Researcher: The target is a transposase DDE domain protein from Leptospira, possibly just one domain: MVRKRNRKFQLSLSEIATIVVYFHLSHYREFKNYYLIEIKKNLKSEFPKAVSYNRFVELMPNALSVIAITLPTN

The starting design is an 85-residue minibinder: MSKKEKAILLRRFISAQIDIAASGDGEASEKAAENLIKIAKNENVAEELKKNPDFSSKLKKLPSKFYKKLLEYLEKNGLKISESQ

Backbone model:
């Protein structure tokens, strides 16, 4: 399967996961500043339809199903 | 994505949610705290919260009412976090 995520109107579940993980590799100390500056401003060309910060926080649990379902339980 | 990479993503996801919940940023911090309680229903998340000592220190940064709720929920579901004081 070679299909890629379409970025037209909302973040995909994998994009949400990527945004979360990238925070820990960034120089930002607070997630809100990271999201508003790095994701919505600096990387706007990569995430042109990124949702508001409050909406992103609401959507974060949805990405868990992609991440957690694909991980084996110890 | 490899199994190791997926585990790292899960840990980073949980860590970010805790950081947001501890931020004190009004509605977002409250929603993130509610999200933590909701996602703790997932066996993989519960196991990470239980076994990962990095999360114990981060959880202490939550407002005490949310931290207490989270611990009570995890205990009710048979998922205990050691007291790390």
């Amino acid at each position: 399967m070679v299909r890629k995520r379409n970025r037209k109107f909302q973040l995909s579940l994998s994009e949400i996961a990527t945004i979360v993980v990238y925070f820990h590799l960034s120089h930002y100390r607070e997630f809100k500043n990271y999201y508003l500056i790095e994701i919505k401003k600096n990387l706007k060309s990569e995430f042109p339809k990124a949702v508001s910060y409050n909406r992103f926080v609401e959507l974060m649990p949805n990405a868990l199903s992609v991440i957690a379902i694909t991980l084996p339980t110890n | 994505m490899s199994k190791k990479e997926k585990a790292i993503l899960l840990r980073r996801f949980i860590s970010a949610q805790i950081d947001i919940a501890a931020s004190g940023d009004g509605e977002a911090s409250e929603k993130a705290a509610e999200n933590l309680i909701k996602i703790a229903k997932n066996e993989n998340v519960a196991e990470e919260l239980k076994k990962n000592p990095d999360f114990s220190s981060k959880l202490k940064k939550l407002p005490s009412k949310f931290y207490k709720k989270l611990l009570e929920y995890l205990e009710k579901n048979g998922l205990k976090i050691s007291e790390s004081q």

What is the site like?

Modeller: Mostly helical and hydrophobic. Target V20, F31, V57, M60, L64 and I67 offer a nonpolar surface, with target H24, K32 and E58 as polar partners. Every structure and change in binding described here is predicted, not measured. Residues are the binder's unless marked as the target's, and the baseline is the best design so far.

Researcher: R12 touches target H24, A16 grazes the site, I20 rests on target F31, V57 and M60, and D25 pairs with target K32. Is R12I+A16S+I20V+D25F harmful or helpful?

Modeller: Very harmful, apparently: no reliable complex is predicted. Losing a salt bridge while shortening I20 may be responsible.

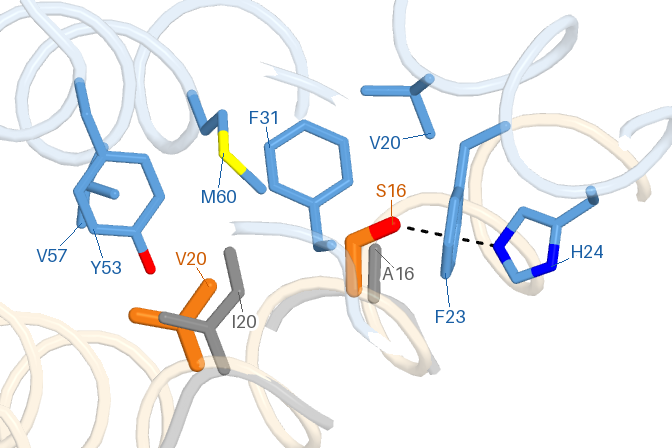
I20V and A16S near target F31, V57 and M60, with old side chains gray, new ones orange and target residues blue. Throughout, dashed lines are the polar contacts of just the one model drawn; some don't hold up in repeat predictions, and the text doesn't count them.

Researcher: K3 meets target P72, L9 target V21, and both I20 and K31 target V57. Does K3R+L9Q+I20F+K31A strengthen or weaken the complex?

Modeller: It weakens the predicted complex greatly, leaving its arrangement uncertain. Phenylalanine may crowd position 20, and glutamine makes a nonpolar contact polar.

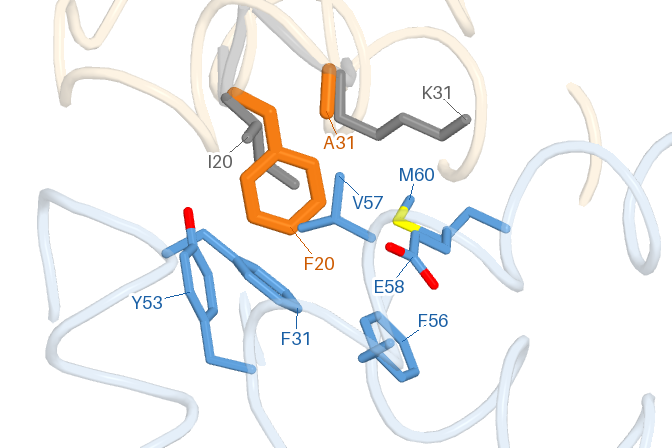
I20F and K31A beside target F31, Y53, V57 and E58.

Researcher: V45 touches target L64, K6 and N44 only brush the target, and E43 makes no lasting contact. After K6I+E43R+N44D+V45A, does binding go down?

Modeller: Yes, predicted binding falls steeply, with no dependable placement. Alanine may fall short of target L64, but such sparse contacts hardly explain the drop.

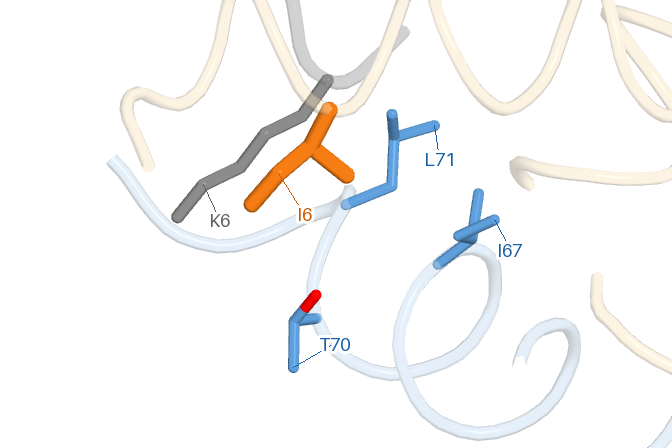
K6I near target I67, T70 and L71.

Researcher: L10 lies against target I67, which K6 grazes; D25 pairs with target K32, and K51 has no steady partner. Is binding preserved, improved or reduced following K6R+L10V+D25Y+K51R?

Modeller: Sharply reduced in the prediction, which finds no convincing complex. Tyrosine cannot keep the salt bridge, and valine has less reach than leucine; either could matter.

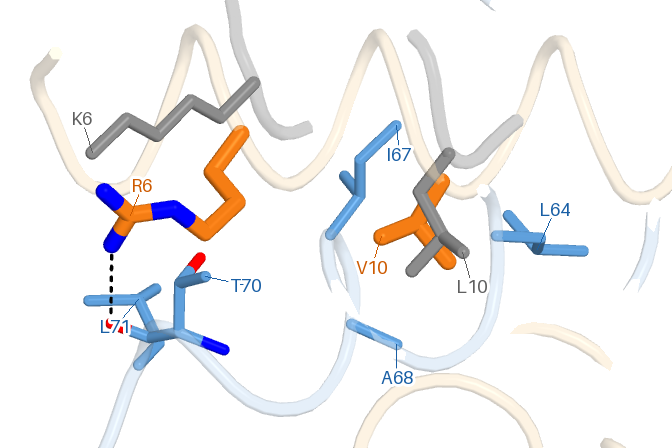
K6R and L10V near target L64, I67 and L71.

Researcher: K3 touches target P72, R12 target H24, Q17 target M60, and I39 target P61 and L64. True or false: K3E+R12L+Q17M+I39V would outperform the baseline.

Modeller: True, it is predicted to bind better and becomes the baseline. On the binder's first helix, L12 covers target V21 and H24, hydrogen-bonding to that histidine through its own backbone, while M17 spans target M60 and P61. E3 and V39 keep their predecessors' partners, though N35 loses a hydrogen bond. Nonpolar side chains at 12 and 17 probably suit this greasy surface, but no swap is tested alone.

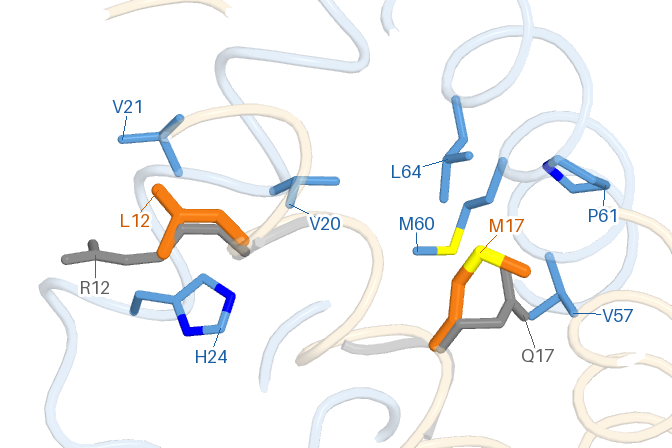
R12L and Q17M with target V21, H24, M60 and P61.

Researcher: K6 now meets target T70 and L71; L10 target L64, I67, A68 and L71; and V39 target P61 and L64. E47 has no steady partner. Is K6L+L10I+V39L+E47Q harmful or helpful?

Modeller: Neither, apparently: predicted binding is about level, so the baseline stays. I10 loses target I67 and L71, and L6 loses target T70, while L39 gains target S65 and V45 regains target L64. These may roughly cancel.

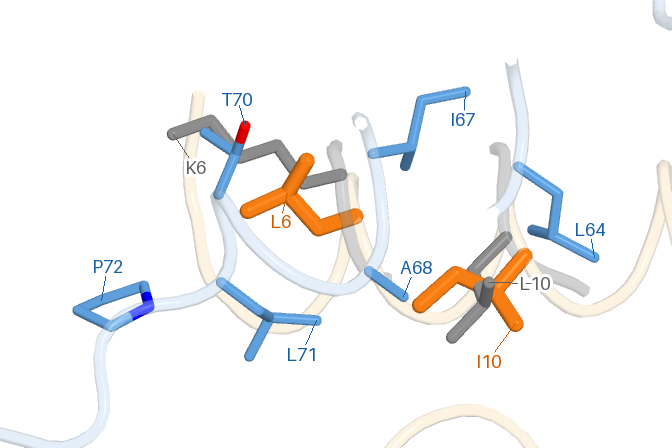
L10I and K6L near target L64, A68 and L71.

Researcher: L12 holds target V21 and H24, S15 grazes that histidine, M17 spans target M60 and P61, and N35 meets that proline. Does L12N+S15N+M17T+N35W strengthen or weaken the complex?

Modeller: It weakens the modelled complex severely. N12 loses target V21 and the backbone hydrogen bond, and T17 scarcely reaches target M60. W35 spreads over target M60, P61 and L64, but seemingly cannot make up for the first helix's lost packing.

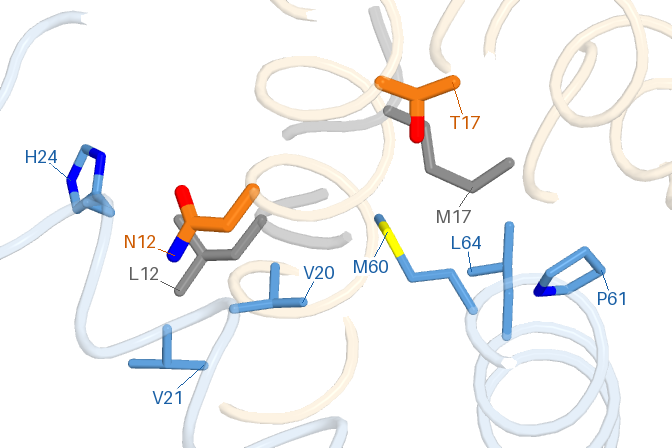
L12N and M17T near target V21, H24 and M60.

Researcher: I20 sits against target F31, V57 and M60, and loop residue D25 pairs with target K32. Does binding drop after I20F+D25P?

Modeller: Yes, it is expected to drop heavily, and no trustworthy placement emerges. The ring may be too bulky, while proline removes the charge and restricts the loop.

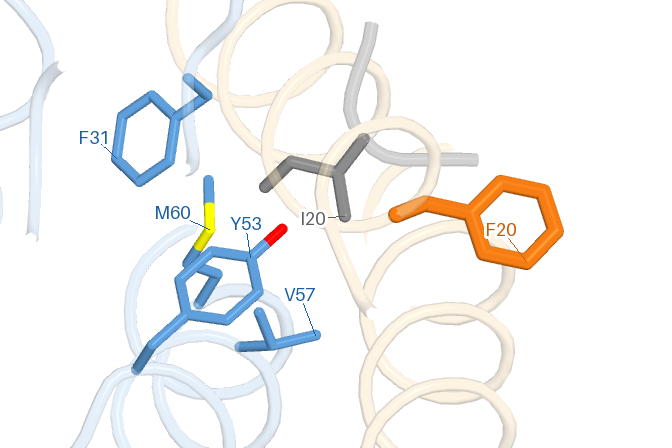
I20F laid onto the earlier design's pose, near target F31, V57 and M60.

Researcher: F13 nestles among target I16, A17, V20, A63, L64 and I67, and A32 grazes target V57. Is binding preserved, improved or reduced following F13Y+A32V?

Modeller: Greatly reduced, according to the prediction. Y13 hydrogen-bonds to the backbone of target M60 and V32 reaches target V57, but E3, K6 and L9 each lose contact with a partner. Fitting a hydroxyl into this nonpolar pocket may displace the first helix, though valine could contribute.

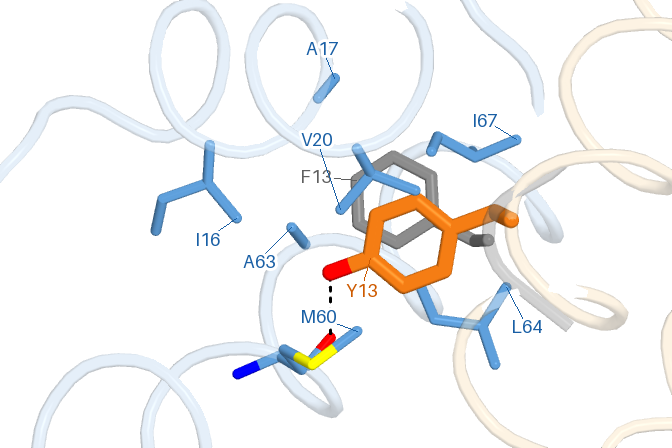
F13Y among target V20, M60, L64 and I67.

Researcher: A7 hardly reaches target L71, and K31, on the second helix, forms a salt bridge with target E58. True or false: A7I+K31I would beat the baseline.

Modeller: True, by the prediction, and both swaps join the baseline. I7 settles against target L71, and I31 against target V57 and E58. The added hydrophobic packing plausibly outweighs the salt bridge and the contacts that L10 and M17 give up.

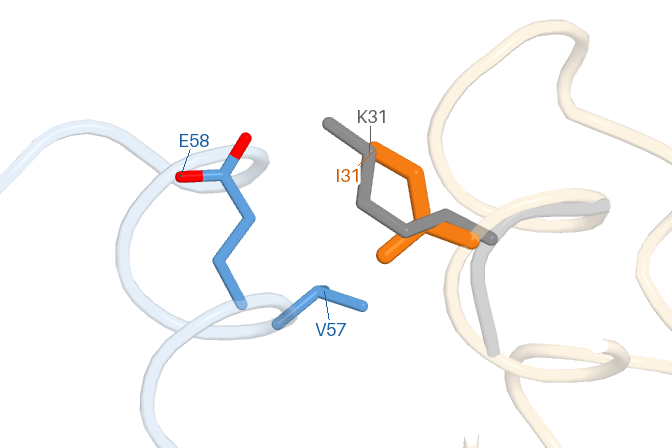
K31I beside target V57 and E58.

Researcher: A16 touches target F31, and I20 target F31, V57 and M60. Is A16R+I20V harmful or helpful?

Modeller: Harmful, apparently: predicted binding falls. R16 adds target F23, but V20 keeps only target V57, and the hydrogen bonds from L12 to target H24 and from D19 to target F31's backbone disappear. Valine seems too short, and arginine may push neighbours apart.

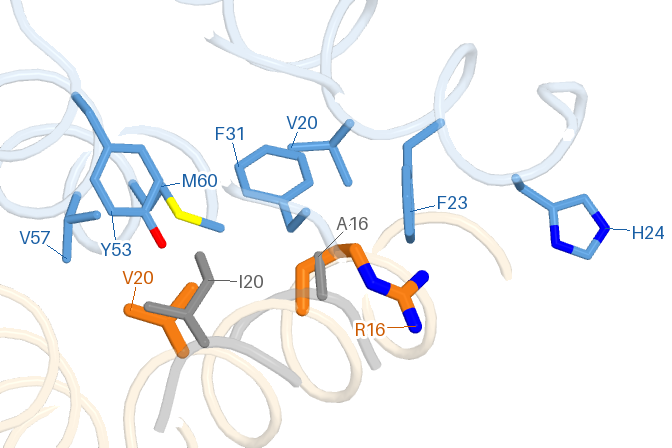
A16R and I20V near target F23, F31 and V57.

Researcher: F13 fills its pocket, I20 meets target F31, V57 and M60, and N35 and V39 share target P61. Does F13M+I20L+N35L+V39Y strengthen or weaken the complex?

Modeller: It weakens the computed complex drastically, leaving no credible arrangement. The replacements are largely hydrophobic, which suggests that shape matters too.

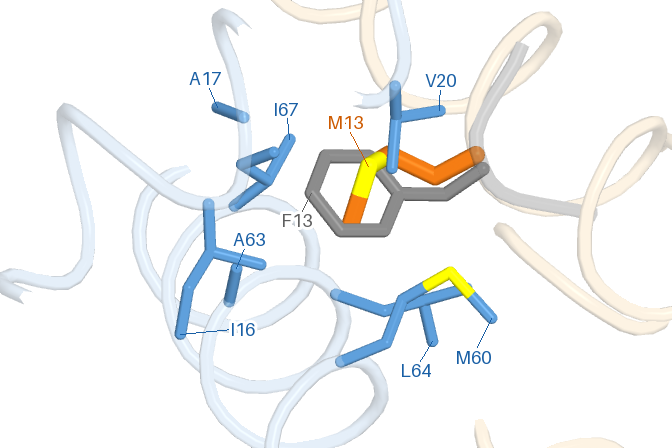
F13M among target I16, V20, L64 and I67.

Researcher: F13 and I20 occupy those same patches, I14 skims target L64, and A28 touches target Y53. Is binding lower after F13Y+I14M+I20T+A28G?

Modeller: Yes, far lower in the prediction, with the binder's position unresolved. Hydroxyls would enter both nonpolar patches and glycine may loosen the second helix; any of these could hurt.

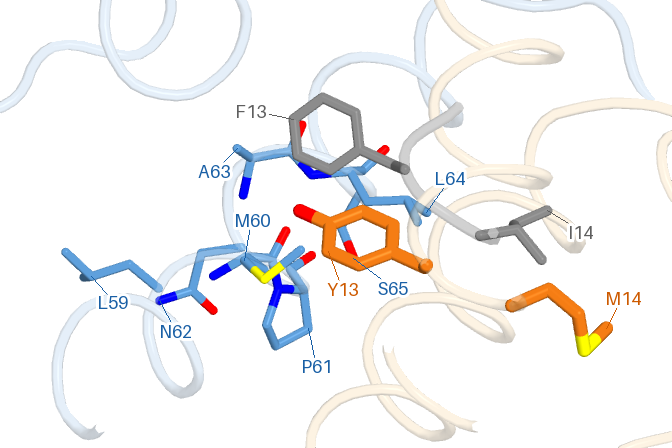
F13Y and I14M laid onto the earlier design's pose, near target M60, A63 and L64.

Researcher: L12 holds target V21 and H24, E27 grazes target N54, I31 covers target V57 and E58, and V39 target P61 and L64. Is binding preserved, improved or reduced following L12E+E27D+I31S+V39I?

Modeller: It is expected to be much reduced. E12 hydrogen-bonds to target H24 but loses target V21, S31 only skims target E58, and I39 loses target P61. A polar contact seems poor compensation for that packing.

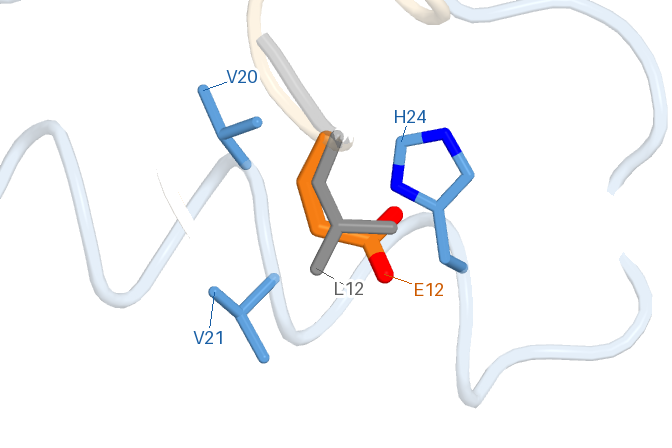
L12E beside target V20, V21 and H24.

Researcher: E3 touches target L71 and P72, K6 hydrogen-bonds to target T70, L10 meets target L64 and A68, and A16 target F31. True or false: E3M+K6N+L10N+A16G would outperform the baseline.

Modeller: False, it is predicted to fall far short. M3 disengages, N6 and G16 keep only glancing contact, and N10 puts an amide against target L64 and I67. Burying that polar group is probably costly, and glycine may destabilize the helix.

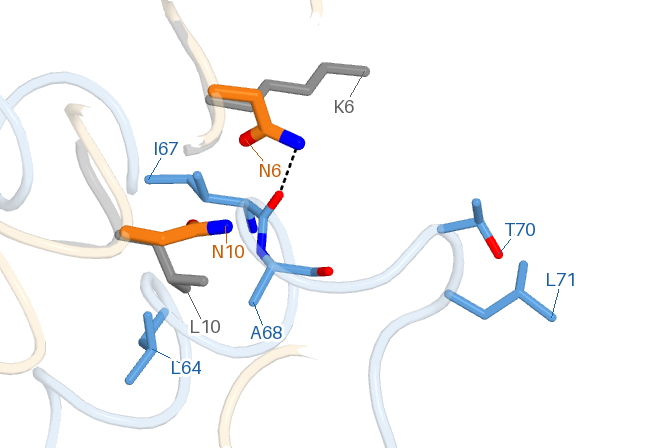
L10N and K6N near target L64, I67 and T70.

Researcher: I20, on the first helix, rests on target F31, V57 and M60, and V39, on the second, meets target P61 and L64. Is I20P+V39I harmful or helpful?

Modeller: Very harmful, apparently, with no settled complex predicted. Proline lacks both isoleucine's reach and the backbone hydrogen that bonds a helix together, so it may distort this stretch. A contribution from V39I cannot be excluded.

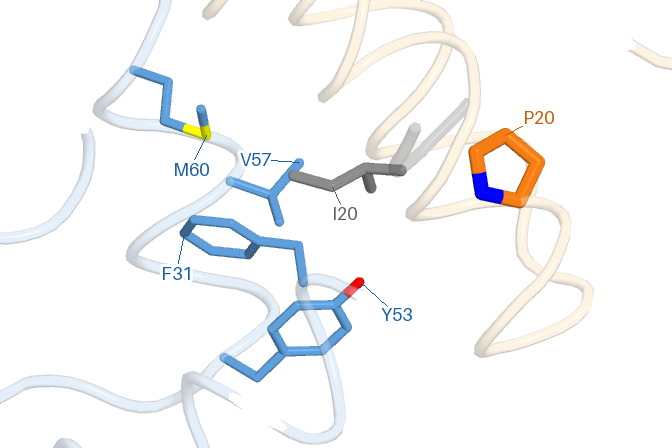
I20P laid onto the earlier design's pose, near target F31, Y53, V57 and M60.

Researcher: G26 and N42 sit in loops. N42 brushes target A68, while G26, E47 and Y73 have no steady target partner. Does G26D+N42L+E47K+Y73E strengthen or weaken the complex?

Modeller: It strengthens the predicted complex, and this variant becomes the baseline. D26 takes over the salt bridge to target K32 from D25, and L42 rests on target S65. A better-placed charge and extra packing may explain it, although K47 and E73, still without target contacts, could act indirectly.

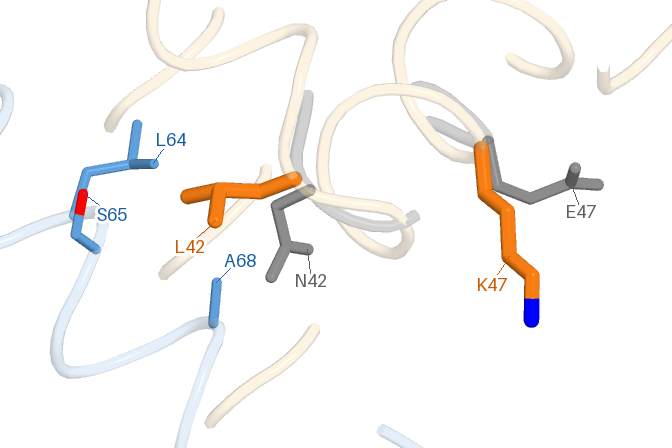
N42L and E47K, shown with target L64, S65 and A68.

Researcher: L12 covers target V21 and H24, and its neighbour F13 sits among target I16, A17, V20, A63, L64 and I67. After L12V+F13Y, does binding go down?

Modeller: Yes, modelled binding goes down a long way. V12 loses target V21 and the backbone hydrogen bond to target H24. Y13 again bonds to target M60's backbone, but L9, A16 and M17 each lose a partner, and gains by L10, I14 and V45 seem not to compensate. Every variant carrying F13Y fares far worse, which suggests that the hydroxyl suits this pocket poorly, though it never comes alone.

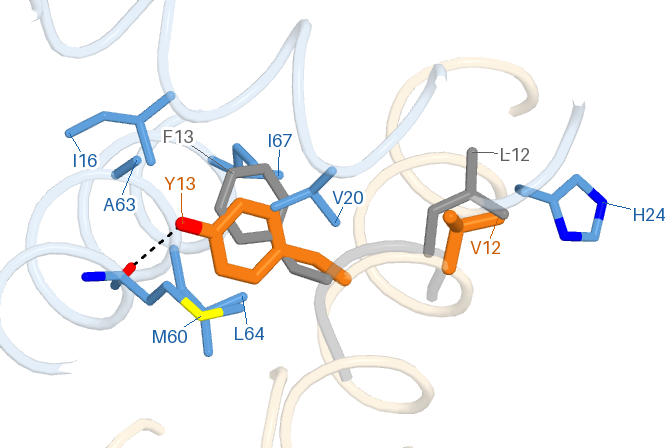
F13Y and L12V near target V20, H24, M60 and L64.

Researcher: E3 touches target P72, D19 hydrogen-bonds to target F31's backbone, D25 now only grazes target K32, and V45 skims target L64 and A68. Is binding preserved, improved or reduced following E3Q+D19A+D25E+V45R?

Modeller: Heavily reduced in the prediction. A19 touches target F23 but cannot make the hydrogen bond, and Q3 and E25 have no lasting contact. R45 reaches target A68, while L10 loses target I67 and A68, and I7 loses target L71. The first helix probably loosens its grip at both ends.

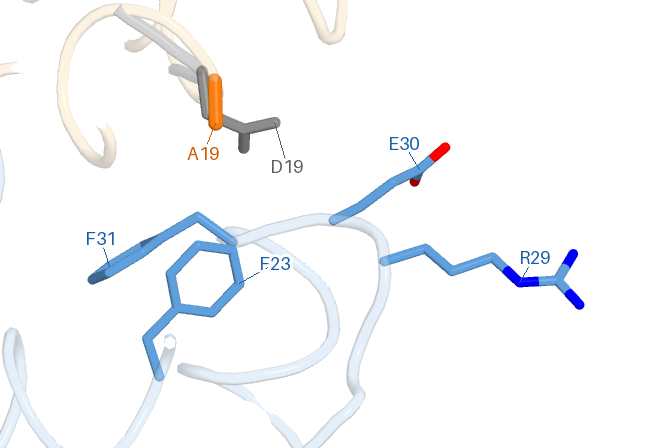
D19A near target F23, R29, E30 and F31.

Researcher: Which design comes out best overall?

Modeller: The one that combines K3E+R12L+Q17M+I39V, A7I+K31I and G26D+N42L+E47K+Y73E. It is predicted to bind far better than the starting design, and its interface is modelled with confidence. Its sequence is: MSEKEKIILLRLFISAMIDIAASGDDEASEIAAENLIKVAKLENVAKELKKNPDFSSKLKKLPSKFYKKLLEELEKNGLKISESQ

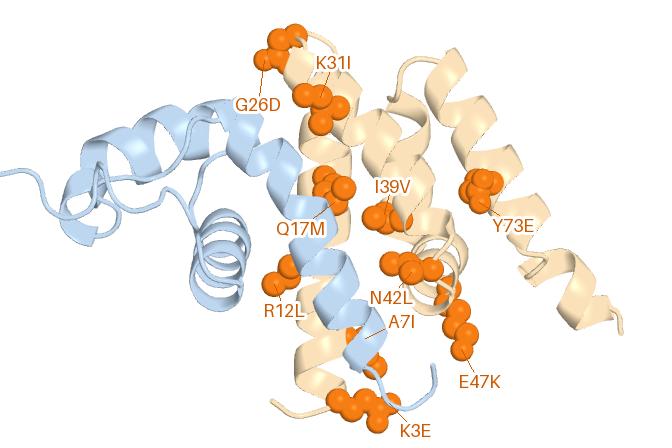
The whole final complex, with the target pale blue, the binder pale orange and the side chains that differ from the start as orange spheres.

Researcher: What does this target want from a binder?

Modeller: The predictions favor a closely fitted hydrophobic face on the first helix. At its centre, F13 puts a plain aromatic ring among target I16, V20, L64 and I67, and I20 fits against target F31, V57 and M60. Around them, nonpolar side chains with enough reach are favored: I7 for target L71, L10 for target L64, I67 and A68, L12 for target V21 and H24, and M17 for target M60 and P61. I31 and V39 extend that surface along the second helix, as does L42 in the following loop. At the rim, the favored design uses aspartates, with D19 bonding to target F31's backbone and D26 pairing with target K32.

The predictions go against variants with tyrosine at 13, any of the replacements tried at 20, polar residues in place of L10, L12, M17 or I31, or glycine or proline in the contacting helices. Because the swaps come in groups, these lessons are inferences, but together they favor keeping the snug nonpolar packing over trading it for a new hydrogen bond.